# Redesigning an antibody interface with Cas2

The starting design is an antibody Fv that sits across helices and strands of the CRISPR-associated endoribonuclease Cas2.

Target: MFVLVTYDVNITSPLGQNRLRQVAKTCLNYGKRVQNSVFECVLTEAQFVLLKDKLSEIISQSDDSICFYKLGNNWKRHVERIGKDTSVDVTDVLIL

Starting design: VH: EVQLVESGGDLVKPGGSLKLSCAASRFTIRSYIMSWVRQTPDKRLEWVATIISKSKKTYYPDSVKGRFTISRDNAKNTLYLQMSSLRSEDTAMYYCARNEGIVMDYWGQGTSVTVSS VL: DVVMTQTPLSLPVSLGDQASISCRSSQSLQNPYGINFLHWYLQKPGQSPKVLMYKASNRASGVSDRFSGSGSGTDFTLKISRVEAEDLGVYFCSQSLDIQATFGAGTKLELK

Predicted structure:
Amino acid sequence: MFVLVTYDVNITSPLGQNRLRQVAKTCLNYGKRVQNSVFECVLTEAQFVLLKDKLSEIISQSDDSICFYKLGNNWKRHVERIGKDTSVDVTDVLIL
Amino acid sequence: EVQLVESGGDLVKPGGSLKLSCAASRFTIRSYIMSWVRQTPDKRLEWVATIISKSKKTYYPDSVKGRFTISRDNAKNTLYLQMSSLRSEDTAMYYCARNEGIVMDYWGQGTSVTVSS
Amino acid sequence: DVVMTQTPLSLPVSLGDQASISCRSSQSLQNPYGINFLHWYLQKPGQSPKVLMYKASNRASGVSDRFSGSGSGTDFTLKISRVEAEDLGVYFCSQSLDIQATFGAGTKLELK
């Protein structure tokens, strides 16, 4: 299944920056970062259960917001980008 | 450093029951997906139970479903495996493990369960 | 269920040899982004398993660069460039597509 993960966090504090880093690390196990706080993930049902649980533990329940958009087939033709392409291919060599 | 210590393994007869414990230190089990994995005498590894950190959802393979129950006590920072209707094929070393999403990153030293008449 | 098949089951070596361990899965472990949900564990004698490699080719923290992982889809390989005594033990491959983790039967790396 394809899931778009959007994360609203205040990065002006070191704690918020650290939570974003942990959210990114977790999402990058299954997909790619397409914007600073936006991730495209491709998951099995089992992997989605695990992802939601991990992210729920990372975020601040009082200060943060995270959304999971479960997208259907042909989702790519419903995405338009203007400006800089900030996506990173997960096949690039990254050390996490 | 994260530590997991299993206990409660014993010699039991077929049809018997046993409750395993796993005491965690230097991390909070409430915050993690936790699993039990067993190693049979032929050294094969088999997953036997998982509990999700935020919900009470539990998962089992068909081989143990209905006979085994994973649970936890967050106040004691302890994971449990209640085993019933034990069979000779349940003979194994039982490990508790912390699940870091895609891998089990820390394993205990295990507790030995022998099911024999 | 995802069946994991390891070969060989026993791998006798001399210290300093190169070693190679194969793992095959009954279905693809690769997602559309090219991420392979195949992991390697090492169980040293008298110890519990420890994660060695994750997502096929990434070394866990503290793992020597003598270890390398390769492969995709259904066929994976773990290589040790020069075997040392600390590398002896049983190597397991595992998949994480499902809540039900499944493991290969293990490959025992042992001295000749």
């Amino acid at each position: 299944m394809f899931v778009l993960v959007t994360y609203d966090v205040n990065i002006t504090s070191p704690l918020g920056q650290n939570r974003l880093r942990q959210v990114a690390k977790t999402c990058l196990n299954y997909g790619k970062r397409v914007q600073n706080s936006v991730f495209e993930c491709v998951l099995t049902e089992a992997q989605f259960v695990l992802l939601k649980d991990k992210l729920s533990e990372i975020i601040s329940q009082s200060d943060d917001s995270i959304c999971f958009y479960k997208l259907g087939n042909n989702w790519k033709r419903h995405v338009e980008r203007i400006g800089k392409d900030t996506s990173v291919d997960v096949t690039d060599v990254l050390i996490l | 450093e994260v530590q997991l210590v299993e206990s409660g393994g014993d010699l039991v007869k077929p049809g018997g029951s046993l409750k395993l414990s796993c005491a965690a230190s230097r991390f909070t089990i409430r915050s993690y997906i936790m699993s039990w994995v067993r190693q049979t005498p032929d050294k094969r590894l088999e997953w036997v139970a998982t509990i999700i950190s935020k919900s009470k959802k539990t998962y089992y393979p068909d081989s143990v479903k209905g006979r085994f129950t994973i649970s936890r006590d967050n106040a004691k920072n302890t994971l449990y495996l209640q085993m019933s209707s034990l069979r000779s094929e349940d003979t194994a070393m039982y490990y508790c493990a912390r699940n870091e999403g895609i891998v089990m990153d820390y394993w205990g030293q295990g507790t030995s369960v022998t099911v024999s008449s | 269920d995802v069946v994991m098949t390891q070969t060989p089951l026993s791998l006798p070596v001399s210290l300093g040899d190169q070693a190679s361990i194969s793992c095959r899965s009954s279905q693809s472990l690769q997602n559309p982004y090219g991420i392979n949900f195949l992991h390697w564990y090492l169980q040293k004698p008298g110890q519990s398993p420890k994660v060695l490699m994750y997502k096929a080719s990434n070394r866990a923290s503290g793992v020597s660069d003598r270890f390398s992982g390769s492969g995709s889809g259904t066929d994976f390989t773990l290589k040790i460039s020069r075997v040392e005594a600390e590398d002896l033990g049983v190597y397991f491959c595992s998949q994480s597509l499902d809540i039900q983790a499944t493991f290969g039967a293990g490959t025992k790396l042992e001295l000749k």

Antibody residues carry H: (heavy) or L: (light) and are numbered sequentially along each chain; unprefixed residues belong to the target. The second heavy loop meets Val49, Asp53 and Glu57, while the third reaches Asn29, Tyr30 and Lys54. L:Tyr33 lies against the strands and hydrogen-bonds to Glu40, and the third light loop sits by Thr44, Ala46 and Leu50.

Every structure here, like every gain, loss or neutral result, is a computed estimate rather than a measurement. Each design is built from and compared with the reference, the best design so far.

## Design 1: H:isoleucine 52 to serine, H:lysine 54 to serine, H:glycine 101 to aspartate

What do two hydroxyls and an acid do?

Prediction: Together they are expected to be helpful, and this becomes the reference. Both serine side chains hydrogen-bond to Asp53, while H:Ile52's packing against Val49 and H:Lys54's salt bridge to Glu57 disappear. Where glycine made little contact, H:Asp101 touches Thr26, hydrogen-bonds to Asn29 and pairs with Lys54. H:Glu100 switches from Lys54 to Lys25.

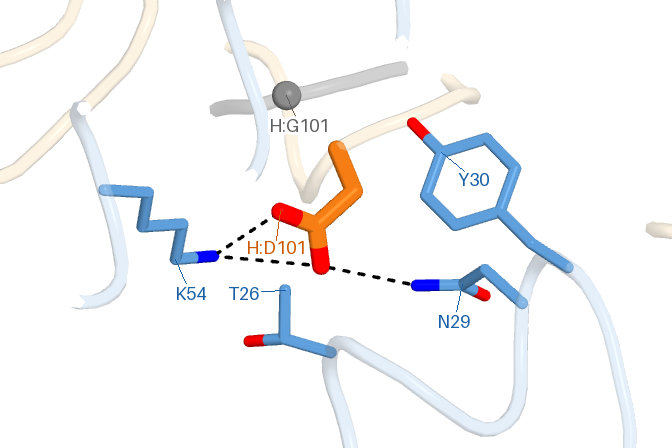
H:glycine 101 to aspartate (old side chain gray, new orange) appears with target Thr26, Asn29, Tyr30 and Lys54 (blue). Only one of the repeated predictions is pictured each time, with dashes for its possible hydrogen bonds; the description keeps to bonds found in a majority of the models.

## Design 2: L:lysine 55 to glutamate

How does reversing this charge affect binding?

Prediction: The design is predicted to bind more weakly. Lysine hydrogen-bonds to Asn29, whereas the shorter glutamate only grazes it, so the missing bond is a likely cause.

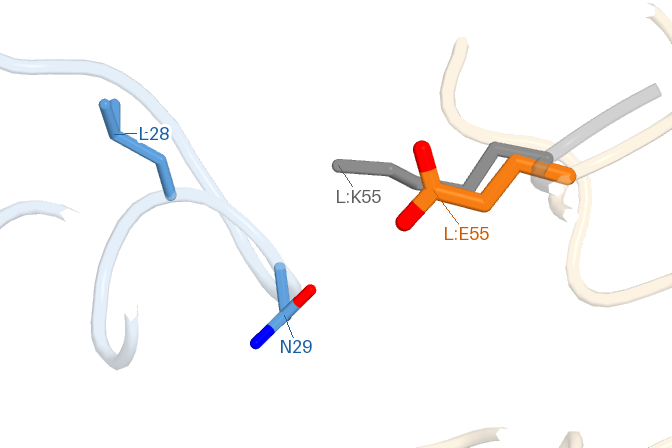
L:lysine 55 to glutamate is shown beside Leu28 and Asn29.

## Design 3: H:serine 53 to glycine, H:tyrosine 59 to serine, L:aspartate 98 to glutamine

What follows from trimming two side chains and neutralizing another?

Prediction: The combination is modelled as harmful. Glycine keeps the backbone bond to Asp53 but loses contact with Lys54. The ring of H:Tyr59 no longer covers nonpolar Ala46 and Leu50, and L:Asp98's hydrogen bond to Thr44 vanishes. Any of these losses could contribute.

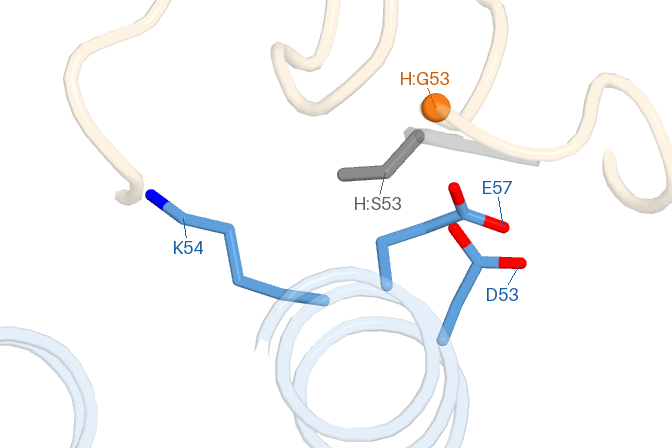
H:serine 53 to glycine appears with Asp53, Lys54 and Glu57.

## Design 4: H:lysine 57 to arginine

Does the choice of basic residue matter here?

Prediction: The replacement is predicted to be harmless but no improvement, so the reference stays. Both residues rest against Val49, which offers neither a charge partner.

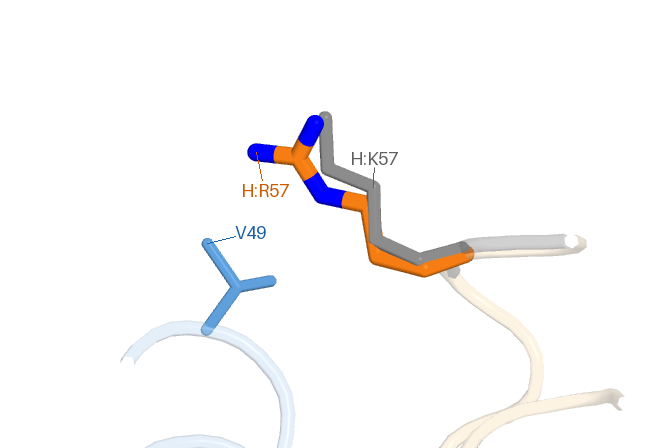
H:lysine 57 to arginine is drawn beside Val49.

## Design 5: H:serine 53 to aspartate, H:lysine 56 to arginine, L:isoleucine 99 to valine

How does a new acid fare alongside two conservative replacements?

Prediction: Weaker binding is expected. H:Asp53 gains a salt bridge to Lys54 but lies near the target's Asp53, which may repel it. The shorter L:Val99 keeps Ala46 and loses Leu50, while H:Arg56, like lysine, hardly reaches Asp53.

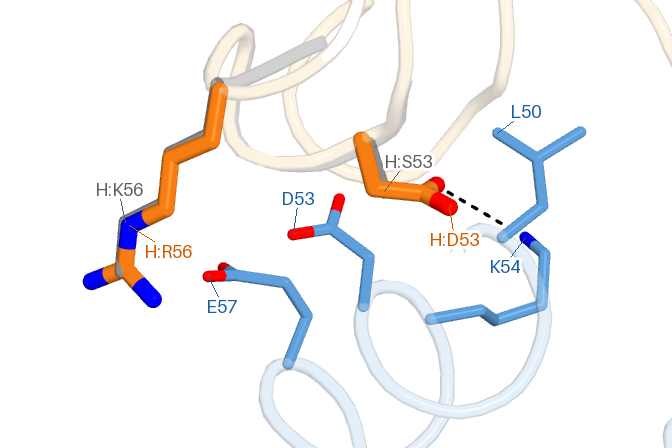
H:serine 53 to aspartate and H:lysine 56 to arginine appear with Leu50, Asp53, Lys54 and Glu57.

## Design 6: H:serine 52 to arginine, L:leucine 97 to tyrosine, L:aspartate 98 to proline

What happens with two larger residues and a proline?

Prediction: This design is predicted to bind far more weakly. The original residues hydrogen-bond to Asp53, Gln47 (through the antibody backbone) and Thr44, respectively. The altered antibody cannot be placed reliably, so no new contacts are available to explain the drop.

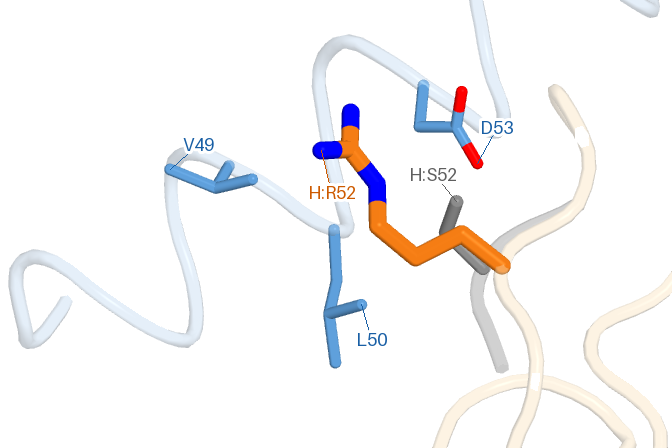
H:serine 52 to arginine is shown with Val49, Leu50 and Asp53.

## Design 7: L:lysine 55 to valine

Does a small nonpolar residue suit this position?

Prediction: Valine is expected to be harmful. Its side chain cannot hydrogen-bond to Asn29 and finds no lasting contact. Like glutamate, it points to the value of lysine's long hydrogen-bond donor.

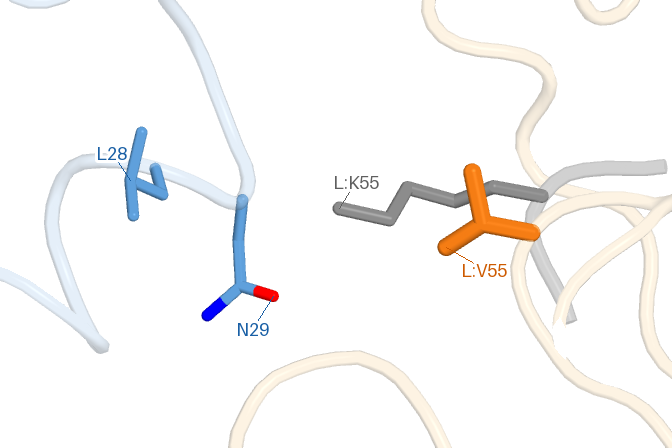
L:lysine 55 to valine appears beside Leu28 and Asn29.

## Design 8: H:aspartate 101 to glycine

What does restoring the starting residue do?

Prediction: Computed binding weakens. Glycine gives up the Lys54 salt bridge, the Asn29 hydrogen bond and the Thr26 contact, and new bonds elsewhere do not compensate. This single reversal shows that H:Asp101 contributes to the reference in its own right.

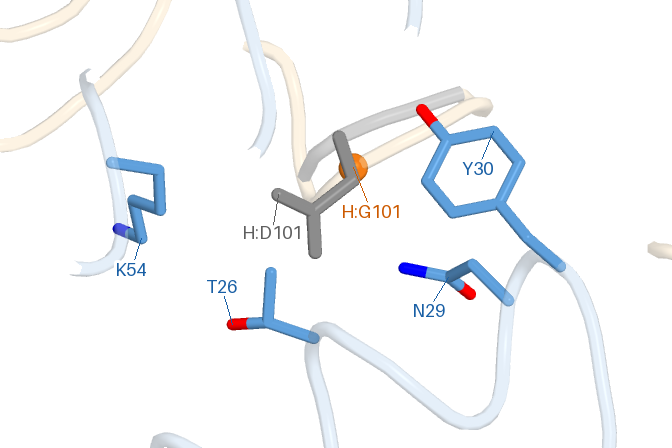
H:aspartate 101 to glycine is drawn with Thr26, Asn29, Tyr30 and Lys54.

## Design 9: H:serine 53 to arginine

How does a positive charge fare beside the target's acids?

Prediction: The modelled effect is neutral, leaving the reference unchanged. Arginine keeps the backbone bond to Asp53 and trades contact with Lys54 for salt bridges to Asp53 and Glu57. The cost of shedding water and immobilizing a long side chain may cancel that gain.

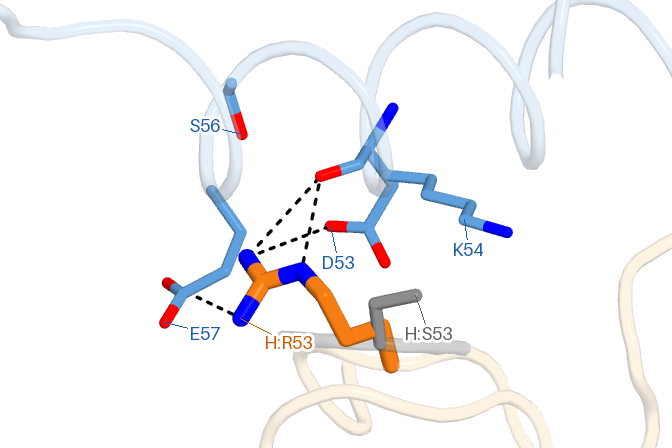
H:serine 53 to arginine appears with Asp53, Lys54, Ser56 and Glu57.

## Design 10: H:lysine 56 to arginine, L:proline 32 to aspartate, L:lysine 55 to tyrosine

What comes of changing these three loops together?

Prediction: Much weaker binding is expected. Yet L:Tyr55 still hydrogen-bonds to Asn29, L:Asp32 still meets Val42, and H:Arg56 remains peripheral. The third heavy loop loses packing against Thr26, Asn29 and Lys54, but the contacts do not fully explain so large a drop.

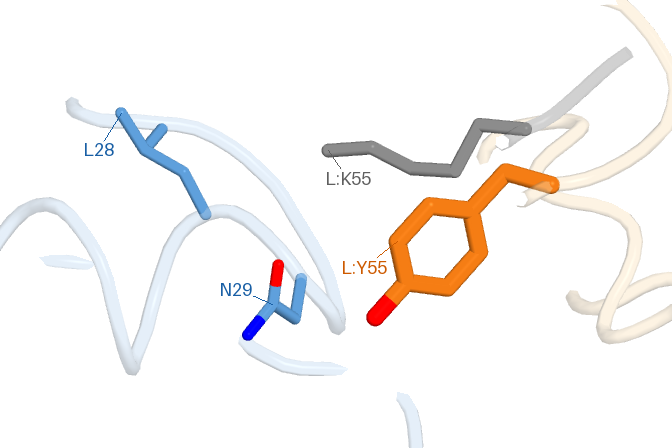
L:lysine 55 to tyrosine is shown beside Leu28 and Asn29.

## Design 11: H:lysine 57 to alanine

What if this side chain shrinks to a methyl group?

Prediction: The design is predicted to bind more tightly and becomes the reference. Lysine rests against Val49 and alanine only brushes it, so the contacts leave this gain unexplained.

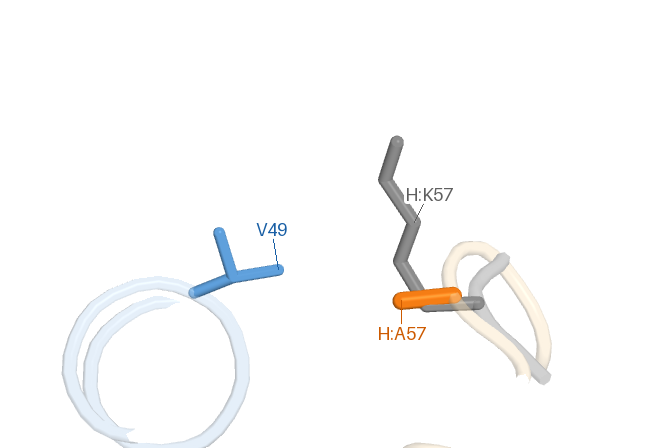
H:lysine 57 to alanine appears beside Val49.

## Design 12: H:serine 31 to tyrosine, L:phenylalanine 37 to tyrosine, L:isoleucine 99 to valine

How do two tyrosines and a valine fare?

Prediction: The set is predicted to be helpful, and all three enter the reference. H:Tyr31 lies against Glu57 and Ile58, where serine scarcely reached the target. L:Tyr37 exchanges packing against Tyr30 for a hydrogen bond to the Asn29 backbone. L:Val99 again loses Leu50. No single replacement can take the credit.

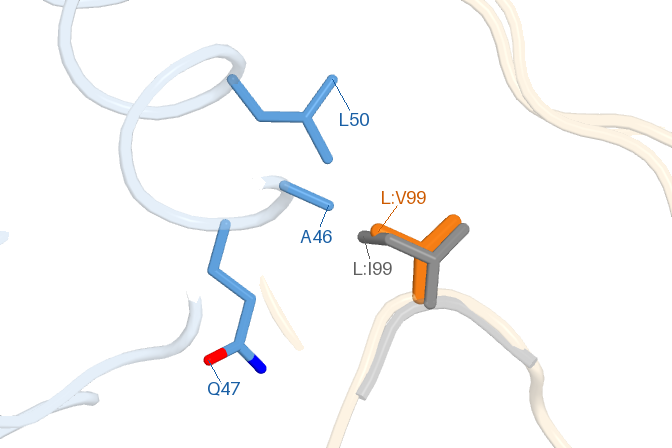
L:isoleucine 99 to valine is drawn with Ala46, Gln47 and Leu50.

## Design 13: H:tyrosine 31 to arginine, L:tyrosine 33 to proline, L:aspartate 98 to glutamate

What results from exchanging two rings and lengthening an acid?

Prediction: Modelled binding falls sharply. Proline loses L:Tyr33's broad contact with Gly31, Lys32, Glu40 and Val42, including the hydrogen bond. H:Arg31 only skims the surface, and L:Glu98 lacks the bond to Thr44. The cost of each cannot be separated.

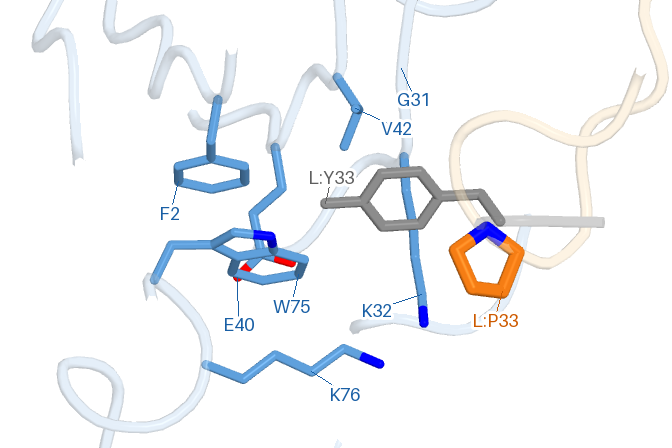
L:tyrosine 33 to proline appears with Gly31, Lys32, Glu40 and Val42.

## Design 14: H:serine 54 to aspartate

How does a carboxylate compare with a hydroxyl here?

Prediction: Aspartate is expected to be harmful. Serine's hydrogen bonds to Asp53 give way to two neighboring negative charges, and H:Ser52 loses its bond too. Repulsion probably disturbs the network.

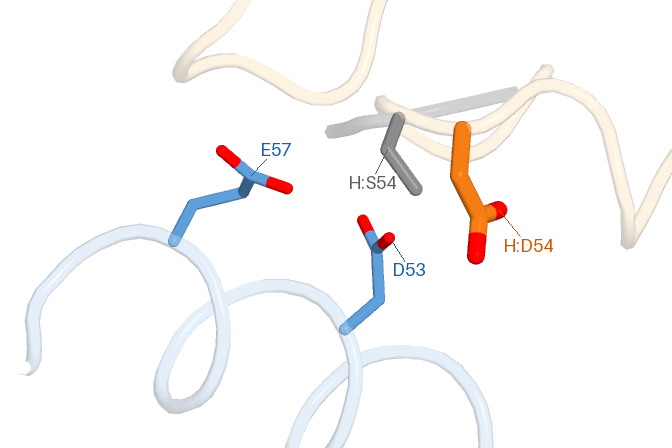
H:serine 54 to aspartate is shown with Asp53 and Glu57.

## Design 15: H:tyrosine 31 to glycine

What does removing this side chain do?

Prediction: The antibody is predicted to bind more weakly. Glycine cannot reproduce the packing against Glu57 and Ile58, which suggests that the ring supplies useful surface.

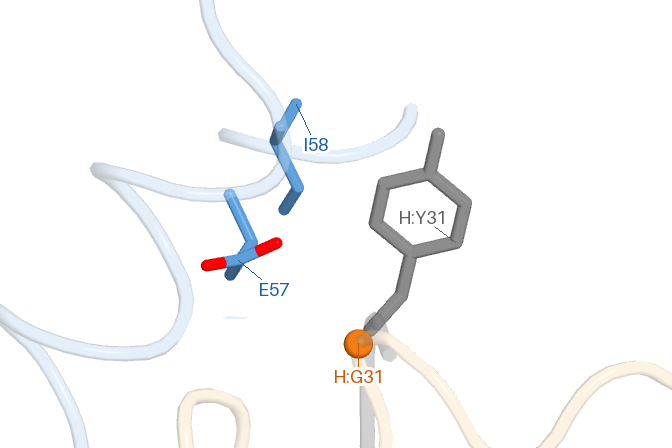
H:tyrosine 31 to glycine appears beside Glu57 and Ile58.

## Design 16: H:arginine 30 to glutamine, H:tyrosine 59 to leucine, H:glutamate 100 to tyrosine

How does the interface respond to three uncharged replacements?

Prediction: They are computed to be very harmful. H:Arg30's salt bridge to Glu57 becomes a hydrogen bond, and H:Leu59 keeps Leu50 but loses Ala46. H:Tyr100 touches Leu96 instead of pairing with Lys25. The lost charge pairing plausibly contributes, though it is not tested alone.

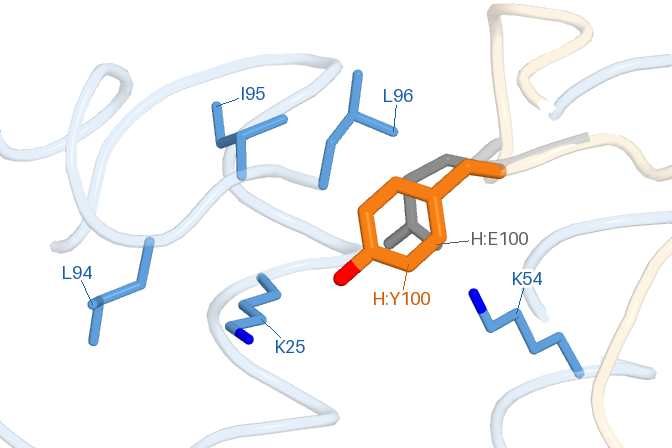
H:glutamate 100 to tyrosine is drawn with Lys25, Lys54 and Leu96.

## The final design

Design 12 is the best overall and is predicted to bind far more tightly than the start. It carries H:Tyr31, H:Ser52, H:Ser54, H:Ala57, H:Asp101, L:Tyr37 and L:Val99.

Final design: VH: EVQLVESGGDLVKPGGSLKLSCAASRFTIRYYIMSWVRQTPDKRLEWVATISSSSKATYYPDSVKGRFTISRDNAKNTLYLQMSSLRSEDTAMYYCARNEDIVMDYWGQGTSVTVSS VL: DVVMTQTPLSLPVSLGDQASISCRSSQSLQNPYGINYLHWYLQKPGQSPKVLMYKASNRASGVSDRFSGSGSGTDFTLKISRVEAEDLGVYFCSQSLDVQATFGAGTKLELK

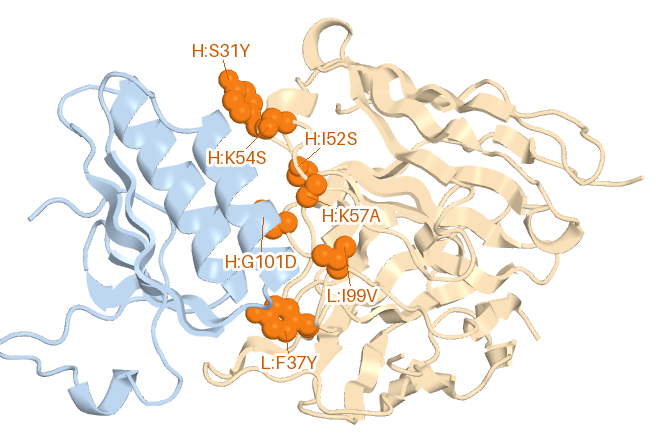
The final complex shows the target in pale blue, the antibody in pale orange and side chains changed from the start as orange spheres.

## What Cas2 wants from a binder

The predictions favor small hydroxyl donors, H:Ser52 and H:Ser54, around Asp53, and an acid, H:Asp101, reaching Lys54 and Asn29. They also favor H:Tyr31's ring against Glu57 and Ile58, L:Lys55's long donor at Asn29, and a small H:Ala57.

Combined replacements give less direct support for keeping the rings of L:Tyr33 on the strands and H:Tyr59 over Ala46 and Leu50, along with H:Arg30 at Glu57, H:Glu100 at Lys25 and L:Asp98 at Thr44.

The predictions disfavor placing acids beside Asp53, removing these aromatic rings, or dropping the hydrogen bonds to Asn29. Extra contacts alone are a poor guide: H:Arg53 adds salt bridges without a predicted gain, while H:Ala57 touches less and fares better.